The binder covers a surface of an EVE domain-containing protein from Alkalicoccus where loops and helices present aromatic and other nonpolar side chains among lysines and arginines. Its first helix makes most of the starting contacts.

Target sequence: MAQQSSSYLLNTNFKYNPEAHEAMLREGKAAAFYSPWKEKIERIQEGDRVFLYQSGTGIVAVGIGSGILDTQEYRGDPEEEYFTPLDQFHILKTPLSAPEMRQAAQSQFMFAQTMIALKQAQSDRLWNYIQENRL

Starting binder: QEEEEEDLLSEEELAELEELHDRAMAAFHEVQDNKGPRIRRIVTRESRRALAILEAAKEKLGPKAQARVNRAVMEEMIPFFEEALKQ

In silico complex, binder last:
Amino acid sequence: MAQQSSSYLLNTNFKYNPEAHEAMLREGKAAAFYSPWKEKIERIQEGDRVFLYQSGTGIVAVGIGSGILDTQEYRGDPEEEYFTPLDQFHILKTPLSAPEMRQAAQSQFMFAQTMIALKQAQSDRLWNYIQENRL
Amino acid sequence: QEEEEEDLLSEEELAELEELHDRAMAAFHEVQDNKGPRIRRIVTRESRRALAILEAAKEKLGPKAQARVNRAVMEEMIPFFEEALKQ
Repeated sequence: MAQQSSSYLLNTNFKYNPEAHEAMLREGKAAAFYSPWKEKIERIQEGDRVFLYQSGTGIVAVGIGSGILDTQEYRGDPEEEYFTPLDQFHILKTPLSAPEMRQAAQSQFMFAQTMIALKQAQSDRLWNYIQENRL
Repeated sequence: QEEEEEDLLSEEELAELEELHDRAMAAFHEVQDNKGPRIRRIVTRESRRALAILEAAKEKLGPKAQARVNRAVMEEMIPFFEEALKQ
């Protein structure tokens, strides 16, 4: 049973791609663009937790992987956006900042990757805090 | 716990890693838009800077945290920059 692949923190890349960031929030989806990033969306399975992270702000939304993978044209290039709709999608009433994330999860997060897998304990603490305090 | 906190990067180092990732992604998009050796130099420079920051931070990290940093570098940053350099 895939405990280590059950939760993901996905950077929306707001600073260089605000339009894509806004589309992810508006449409309730996890998305990534061009290789090697777009293929990372394939890792998100039905039931996986997904935390959308906005650089400089923190977690701004959460949802549950639908198990559906789809593609579309991005900036004139065919099939260069991969995306998965997120069930139970919620935009946080107040974003959870990086320091608040570390405090809630009792651990640090390495933001040197577009998408990272969270350990079960990190994910449980972070998810429960958000459900109780930020939705 | 205490071991996790002792093995972790400072807030400044975490912020710098995030900024380096943001800059690397911006450089990759410049490669996608422009295609050329100038972008290759930018991507190479930023990947080297990110690795140097991680290497310097290892002196503060215990073995478990070092392994997590090394895994992140191997799984994401290196392939990310290698793929960008193929463009």

Every structure here, and every gain, loss or lack of change, is a computational estimate rather than a measurement. Mutations are made in the binder and judged against the working design, the best so far. Target residues are marked as such.

## Design 1

Problem: A72, in helix 3, rests against target Q113. What does A72H do?

Solution: It is predicted to be deleterious, and no reliable binding pose emerges. The ring may be too bulky for this spot. The starting binder remains the working design.

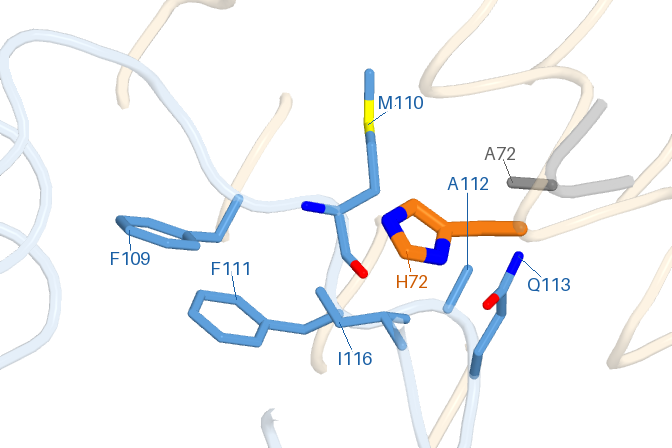
A72H overlaid on the earlier pose near target A112 and Q113, with the old side chain gray, the new one orange and target residues blue. These views use one predicted model apiece and draw its polar contacts as dashes; the text counts only contacts that most of the models share.

## Design 2

Problem: In helix 1, L14 touches target R102 and Q108, M25 target W37, and H29 target Y16. How do L14T, M25V and H29F fare?

Solution: The calculation disfavors them and cannot place the binder with confidence. Two beta-branched residues may weaken the helix, though no single mutation can be blamed.

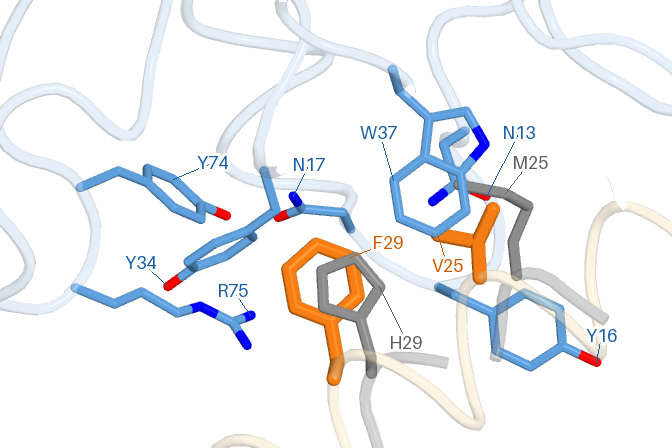
H29F and M25V near target Y16, Y34 and W37.

## Design 3

Problem: E11 forms a salt bridge with target R102, which L14 also touches, and M25 meets target W37. What follows from E11R, L14I and M25D?

Solution: The set is predicted to diminish binding, and the pose is uncertain. Arginine facing arginine, or a carboxylate against tryptophan, could be responsible.

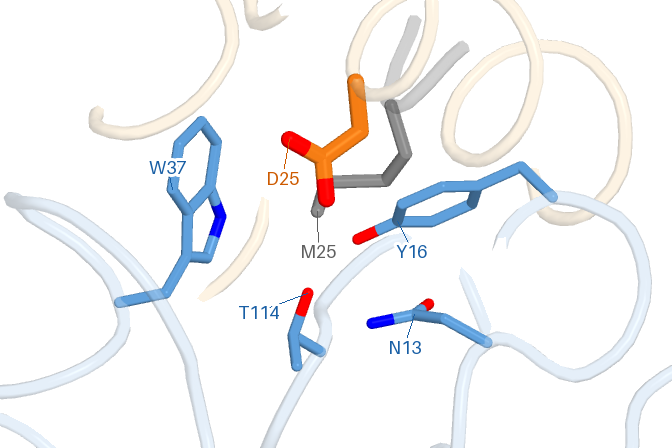
M25D overlaid on the earlier pose near target Y16, W37 and T114.

## Design 4

Problem: Along helix 1, E18 hydrogen-bonds to target Y53, S55 and G56, D22 engages target K15 and S55, and D33 pairs with target R75. What about E18Q, D22P and D33Y?

Solution: This design is inferior by the score and lacks a dependable pose. Removing three acids probably costs polar contacts, and proline may distort the helix.

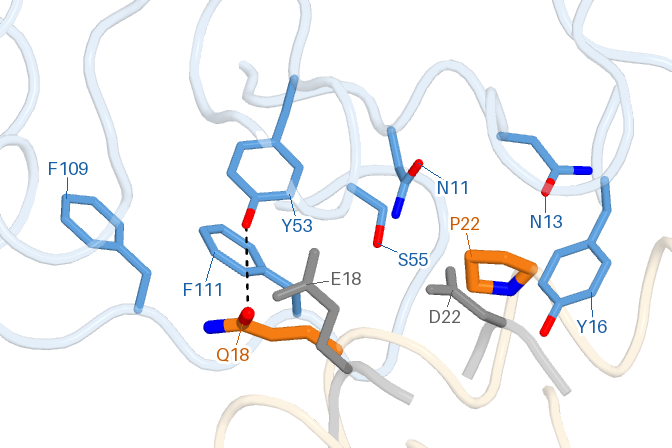
E18Q and D22P near target Y53, S55 and F111.

## Design 5

Problem: F80, in helix 3, lies against target W37. Does F80W matter?

Solution: It is predicted to be neutral, so F80 stays. Tryptophan meets the same partner, and its larger ring apparently adds little.

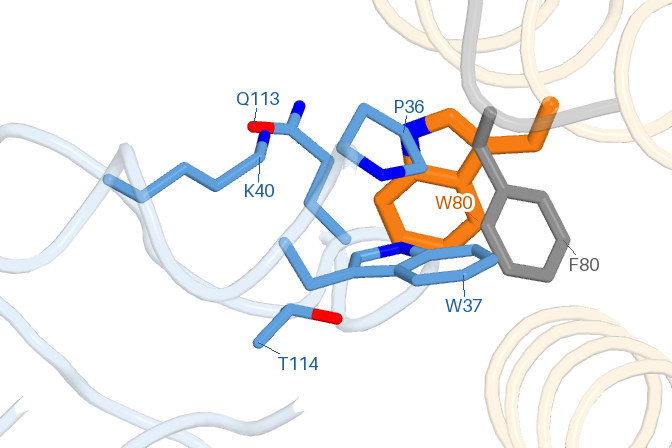
F80W near target P36, W37 and K40.

## Design 6

Problem: E11 pairs with target R102, Q32 in helix 1 touches target Y34, and F80 touches target W37. What do E11Q, Q32M and F80Y do?

Solution: The score hardly moves, and none is kept. M32 stays on target Y34, and Y80 hydrogen-bonds to target W37 and T114. However, Q11 gives up the salt bridge and H21 loses its hydrogen bonds to target T114, so gains and losses may cancel.

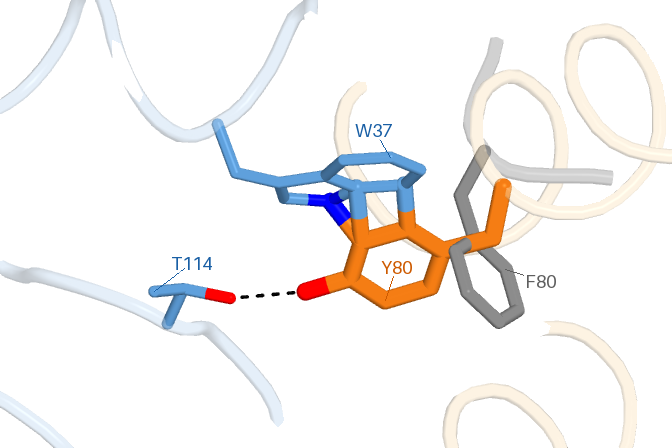
F80Y near target W37 and T114, with the old binder overlaid on the new pose.

## Design 7

Problem: In the opening loop, E4 grazes target Q106, and L9 contacts target Q108 and M110. H21, in helix 1, nestles against target A112, Q113 and T114. How do E4R, L9K and H21I fare?

Solution: They are predicted to be deleterious, leaving no trustworthy pose. Isoleucine may fit the target loop less well than flat, polar histidine, and lysine may suit target M110 poorly.

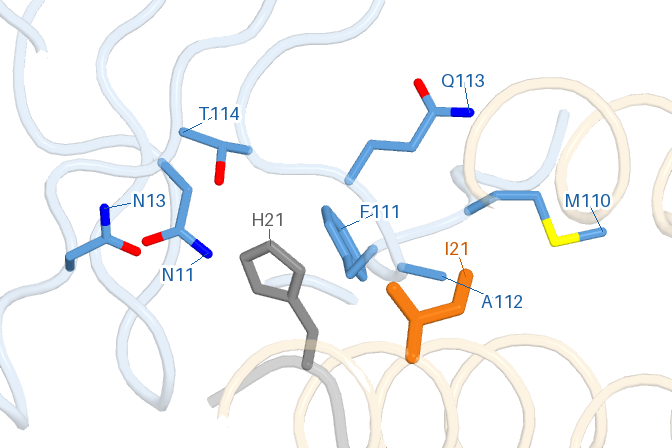
H21I overlaid on the earlier pose near target A112, Q113 and T114.

## Design 8

Problem: Q32 lies against target Y34. What does Q32M do alone?

Solution: It is predicted to boost binding greatly, and this becomes the working design. M32 still touches target Y34, but the pose shifts: H29 reaches that ring too, E19 pairs with target K15, and R40 with target D77, while H21 loses its hydrogen bonds to target T114. A longer nonpolar stretch may suit the ring better than an amide does. The companion mutations in design 6 apparently masked the benefit.

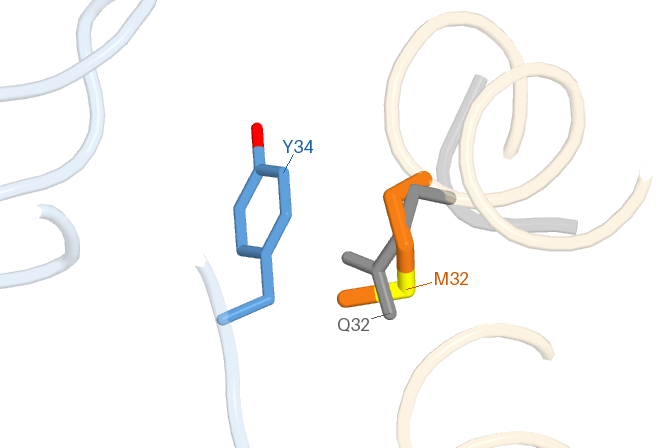
Q32M beside target Y34.

## Design 9

Problem: D22 engages target K15 and S55. In helix 2, R48 touches target P36, and L51 touches target P36, W37 and K40. What follows from D22N, R48M and L51Q?

Solution: The predicted effect is neutral, and they are set aside. N22 loses the salt bridge but keeps the hydrogen bond to target S55, M48 stays on target P36, and Q51 hydrogen-bonds to target K40. Keeping the same partners probably cushions the changes.

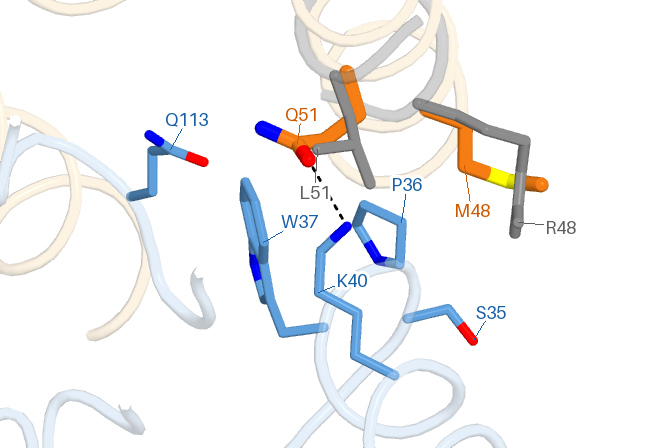
L51Q and R48M near target P36, W37 and K40.

## Design 10

Problem: The L9 backbone hydrogen-bonds to target Q108, M25 touches target Y16 and W37, and N70 in helix 3 meets target A112. What about L9F, M25K and N70D?

Solution: The calculation disfavors them. F9 adds packing against target Q108 and M110, but K25 trades target Y16 for a hydrogen bond to target T114, and D70 leaves target A112. Partly burying the new charges may be costly.

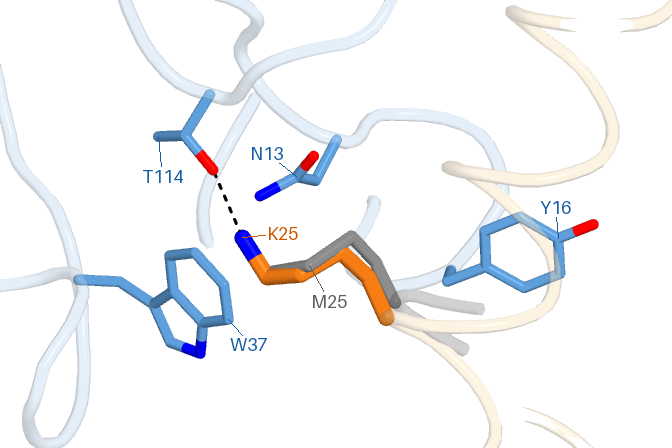
M25K near target Y16, W37 and T114.

## Design 11

Problem: A26, in helix 1, only brushes target Y16. What does A26S change?

Solution: It is level by the score, so alanine stays. Serine makes fuller contact with the ring, but is perhaps too small to contribute much.

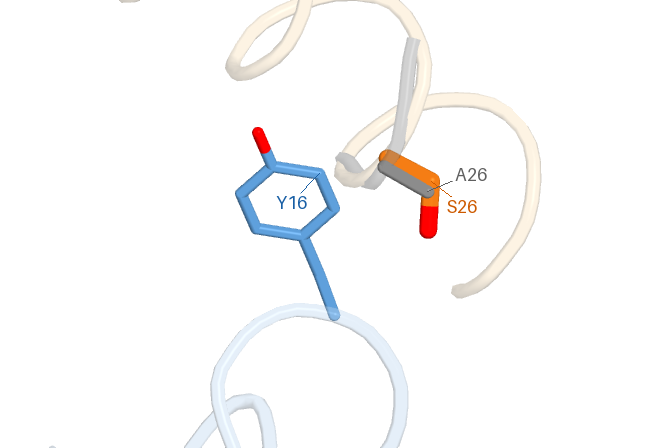
A26S beside target Y16.

## Design 12

Problem: R48 leans on target P36. How does R48L fare?

Solution: It is predicted to be neutral and is not kept. Leucine covers the same proline, suggesting that this contact needs no charge.

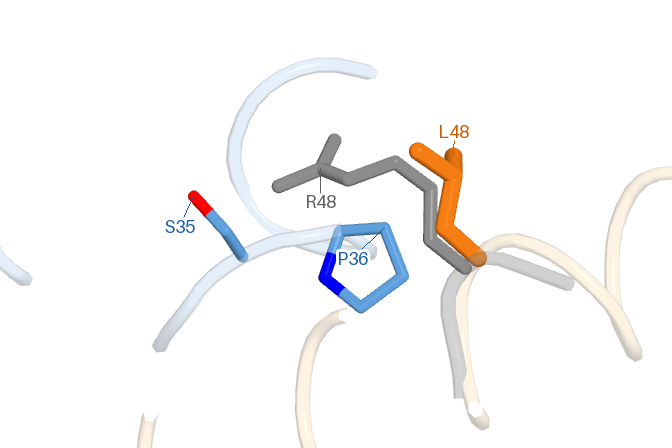
R48L near target S35 and P36.

## Design 13

Problem: In helix 1, A24 has no lasting target contact, H29 hydrogen-bonds to target Y16 and touches target Y34, and D33 pairs with target R75. What do A24M, H29Y and D33E do?

Solution: Together they are predicted to be beneficial, and all enter the working design. Y29 lies against target Y16, N17 and Y34, while E33 keeps the salt bridge and adds packing against target R75. M24 finds no steady partner. The larger ring and longer acid may fill this end of the site better, but their effects are not separated.

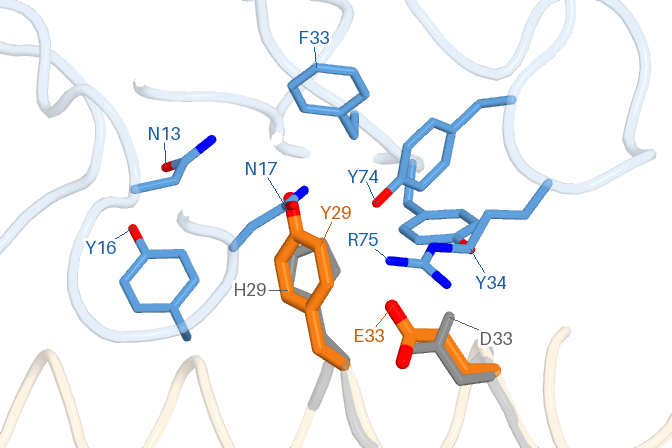
H29Y and D33E near target Y16, N17, Y34 and R75.

## Design 14

Problem: L9 touches target M110 and hydrogen-bonds through its backbone to target Q108. Does L9V matter?

Solution: The calculation has no clear preference, and leucine stays. Valine loses target M110 but keeps the backbone bond. A67 now touches that methionine, which may compensate.

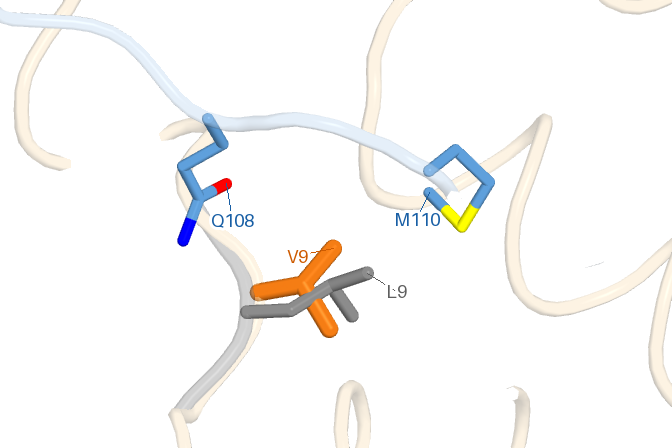
L9V near target Q108 and M110.

## Design 15

Problem: M32 touches target Y34, L51 touches target P36, W37 and K40, and K58 in helix 2 grazes target I116 and A117. What about M32K, L51D and K58Q?

Solution: Predicted binding is about unchanged, and none is adopted. K32 still lies on target Y34, its hydrocarbon stem plausibly standing in for methionine. D51 forms a salt bridge with target K40, and Q58 settles against target I116.

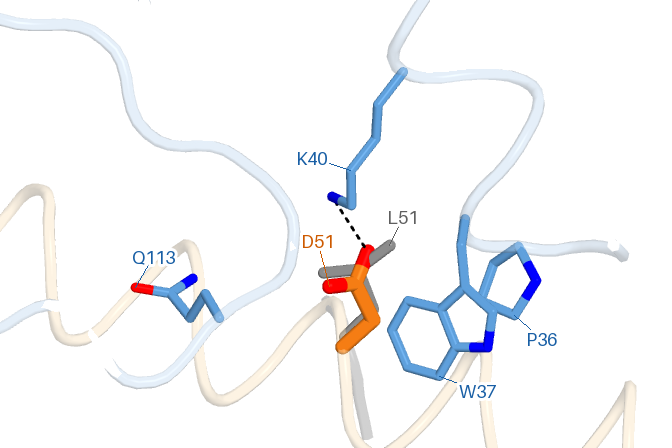
L51D near target P36, W37 and K40.

## Design 16

Problem: L17, in helix 1, touches target M110, M25 touches target Y16, W37 and T114, and K58 skims target I116 and A117. How do L17I, M25V and K58L fare?

Solution: They are predicted to be neutral, leaving the working design as it is. I17 keeps its partner, V25 touches target N13 instead, and L58 meets target I116, perhaps offsetting the lost aromatic contacts. Valine at 25, also present in design 2, thus seems tolerable in this setting.

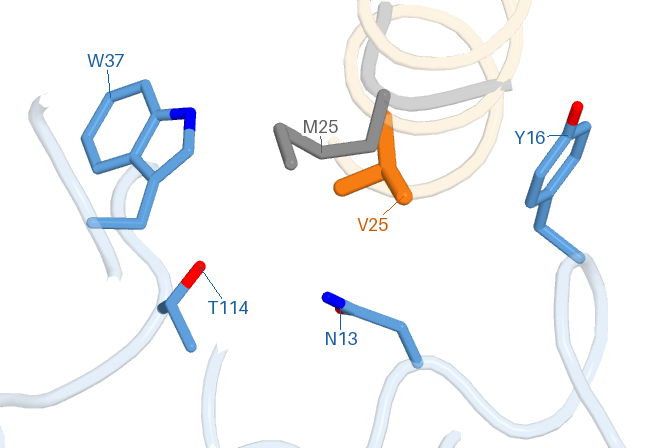
M25V near target N13, Y16 and W37.

## Design 17

Problem: L14 touches target Q108 and M110, H21 target A112 through T114, and D22 target K15 and S55. What follows from L14Y, H21S and D22F?

Solution: The design is far inferior by the score. Y14 turns to target R102 and F111, S21 makes only a hydrogen bond to the target A112 backbone, and F22 touches target N11 and S55 without hydrogen bonding. E18 also loses its bond to target G56. Disrupting both packing and polar contacts along helix 1 probably explains the drop.

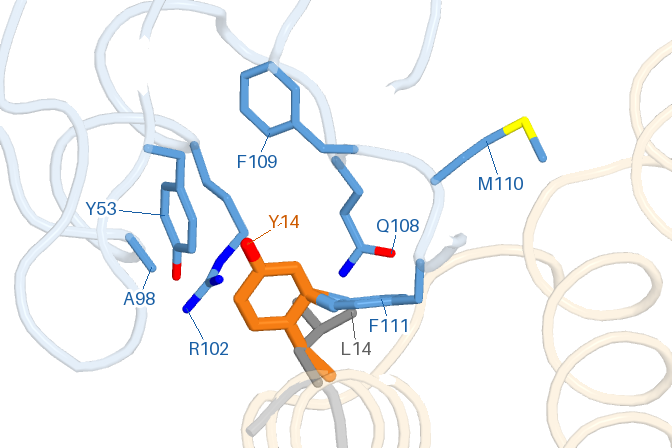
L14Y near target R102, Q108, M110 and F111.

## Design 18

Problem: F28, in helix 1, sits against target Y34 and W37. What does F28E do?

Solution: It is predicted to diminish binding. E28 keeps target W37 but loses target Y34. As the only mutation, it suggests that this aromatic pair prefers a nonpolar ring to a carboxylate.

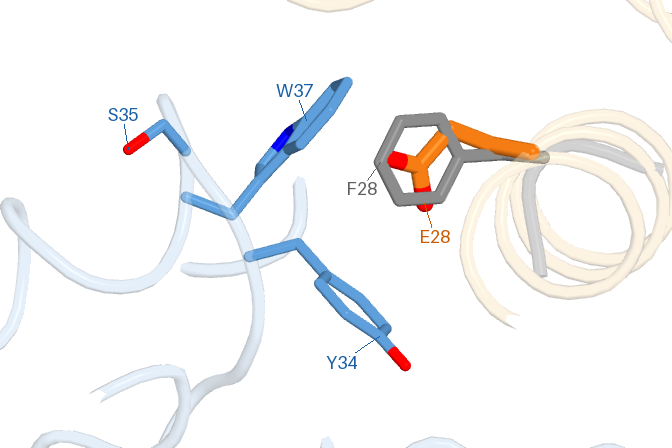
F28E near target Y34, S35 and W37.

## Design 19

Problem: R48 contacts target P36. What happens with R48A?

Solution: The predicted effect is neutral, and arginine stays. Even alanine reaches the proline, so side-chain length seems unimportant here.

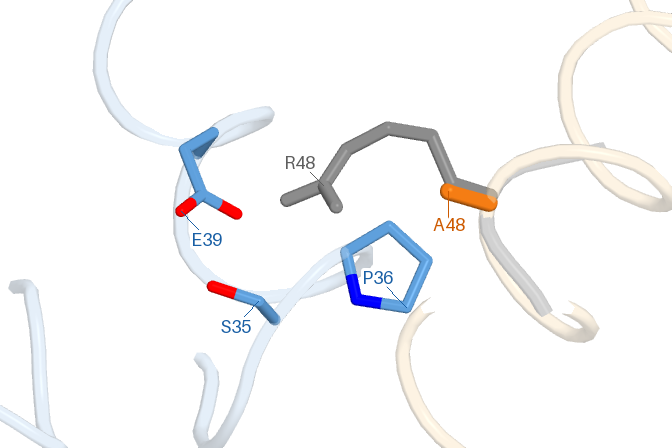
R48A near target S35, P36 and E39.

## What the predictions favor

The best overall is design 13, which carries A24M, H29Y, Q32M and D33E. It is far superior to the start by the score, and its interface is confidently predicted.

Final binder: QEEEEEDLLSEEELAELEELHDRMMAAFYEVMENKGPRIRRIVTRESRRALAILEAAKEKLGPKAQARVNRAVMEEMIPFFEEALKQ

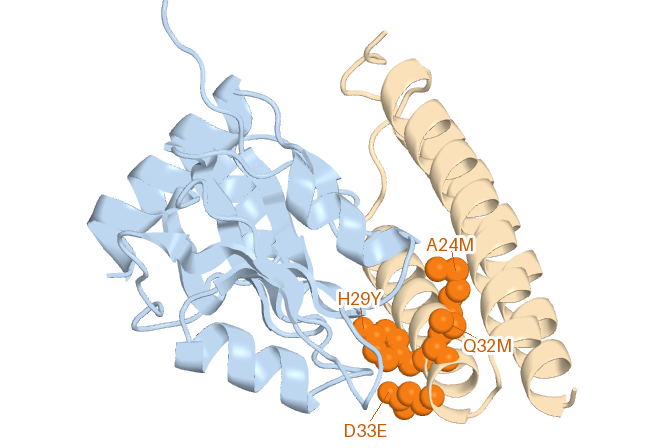
The final complex, with the target pale blue, the binder pale orange and side chains that differ from the start as orange spheres.

The predictions favor a first helix that covers target Y16, Y34 and W37 with aromatic and long aliphatic side chains. The clearest evidence is for methionine over glutamine at binder position 32 and phenylalanine over glutamate at 28. Y29 and E33, the latter paired with target R75, are favored as a group with M24. Position 25 seems best left nonpolar, since both designs with a charge there are disfavored, although each carries other mutations.

Earlier in that helix, the favored designs keep L14 and L17 by target M110, H21 against target A112 through T114, and hydrogen-bonding side chains at 18 and 22 for target Y53 and S55. In helix 2, position 48 accepts varied side chains, and 51 and 58 appear tolerant too. The calculations argue against an acid at 28 and, less directly, against replacing H21, putting proline or a bulky ring at 22, or facing target R102 with a positive charge.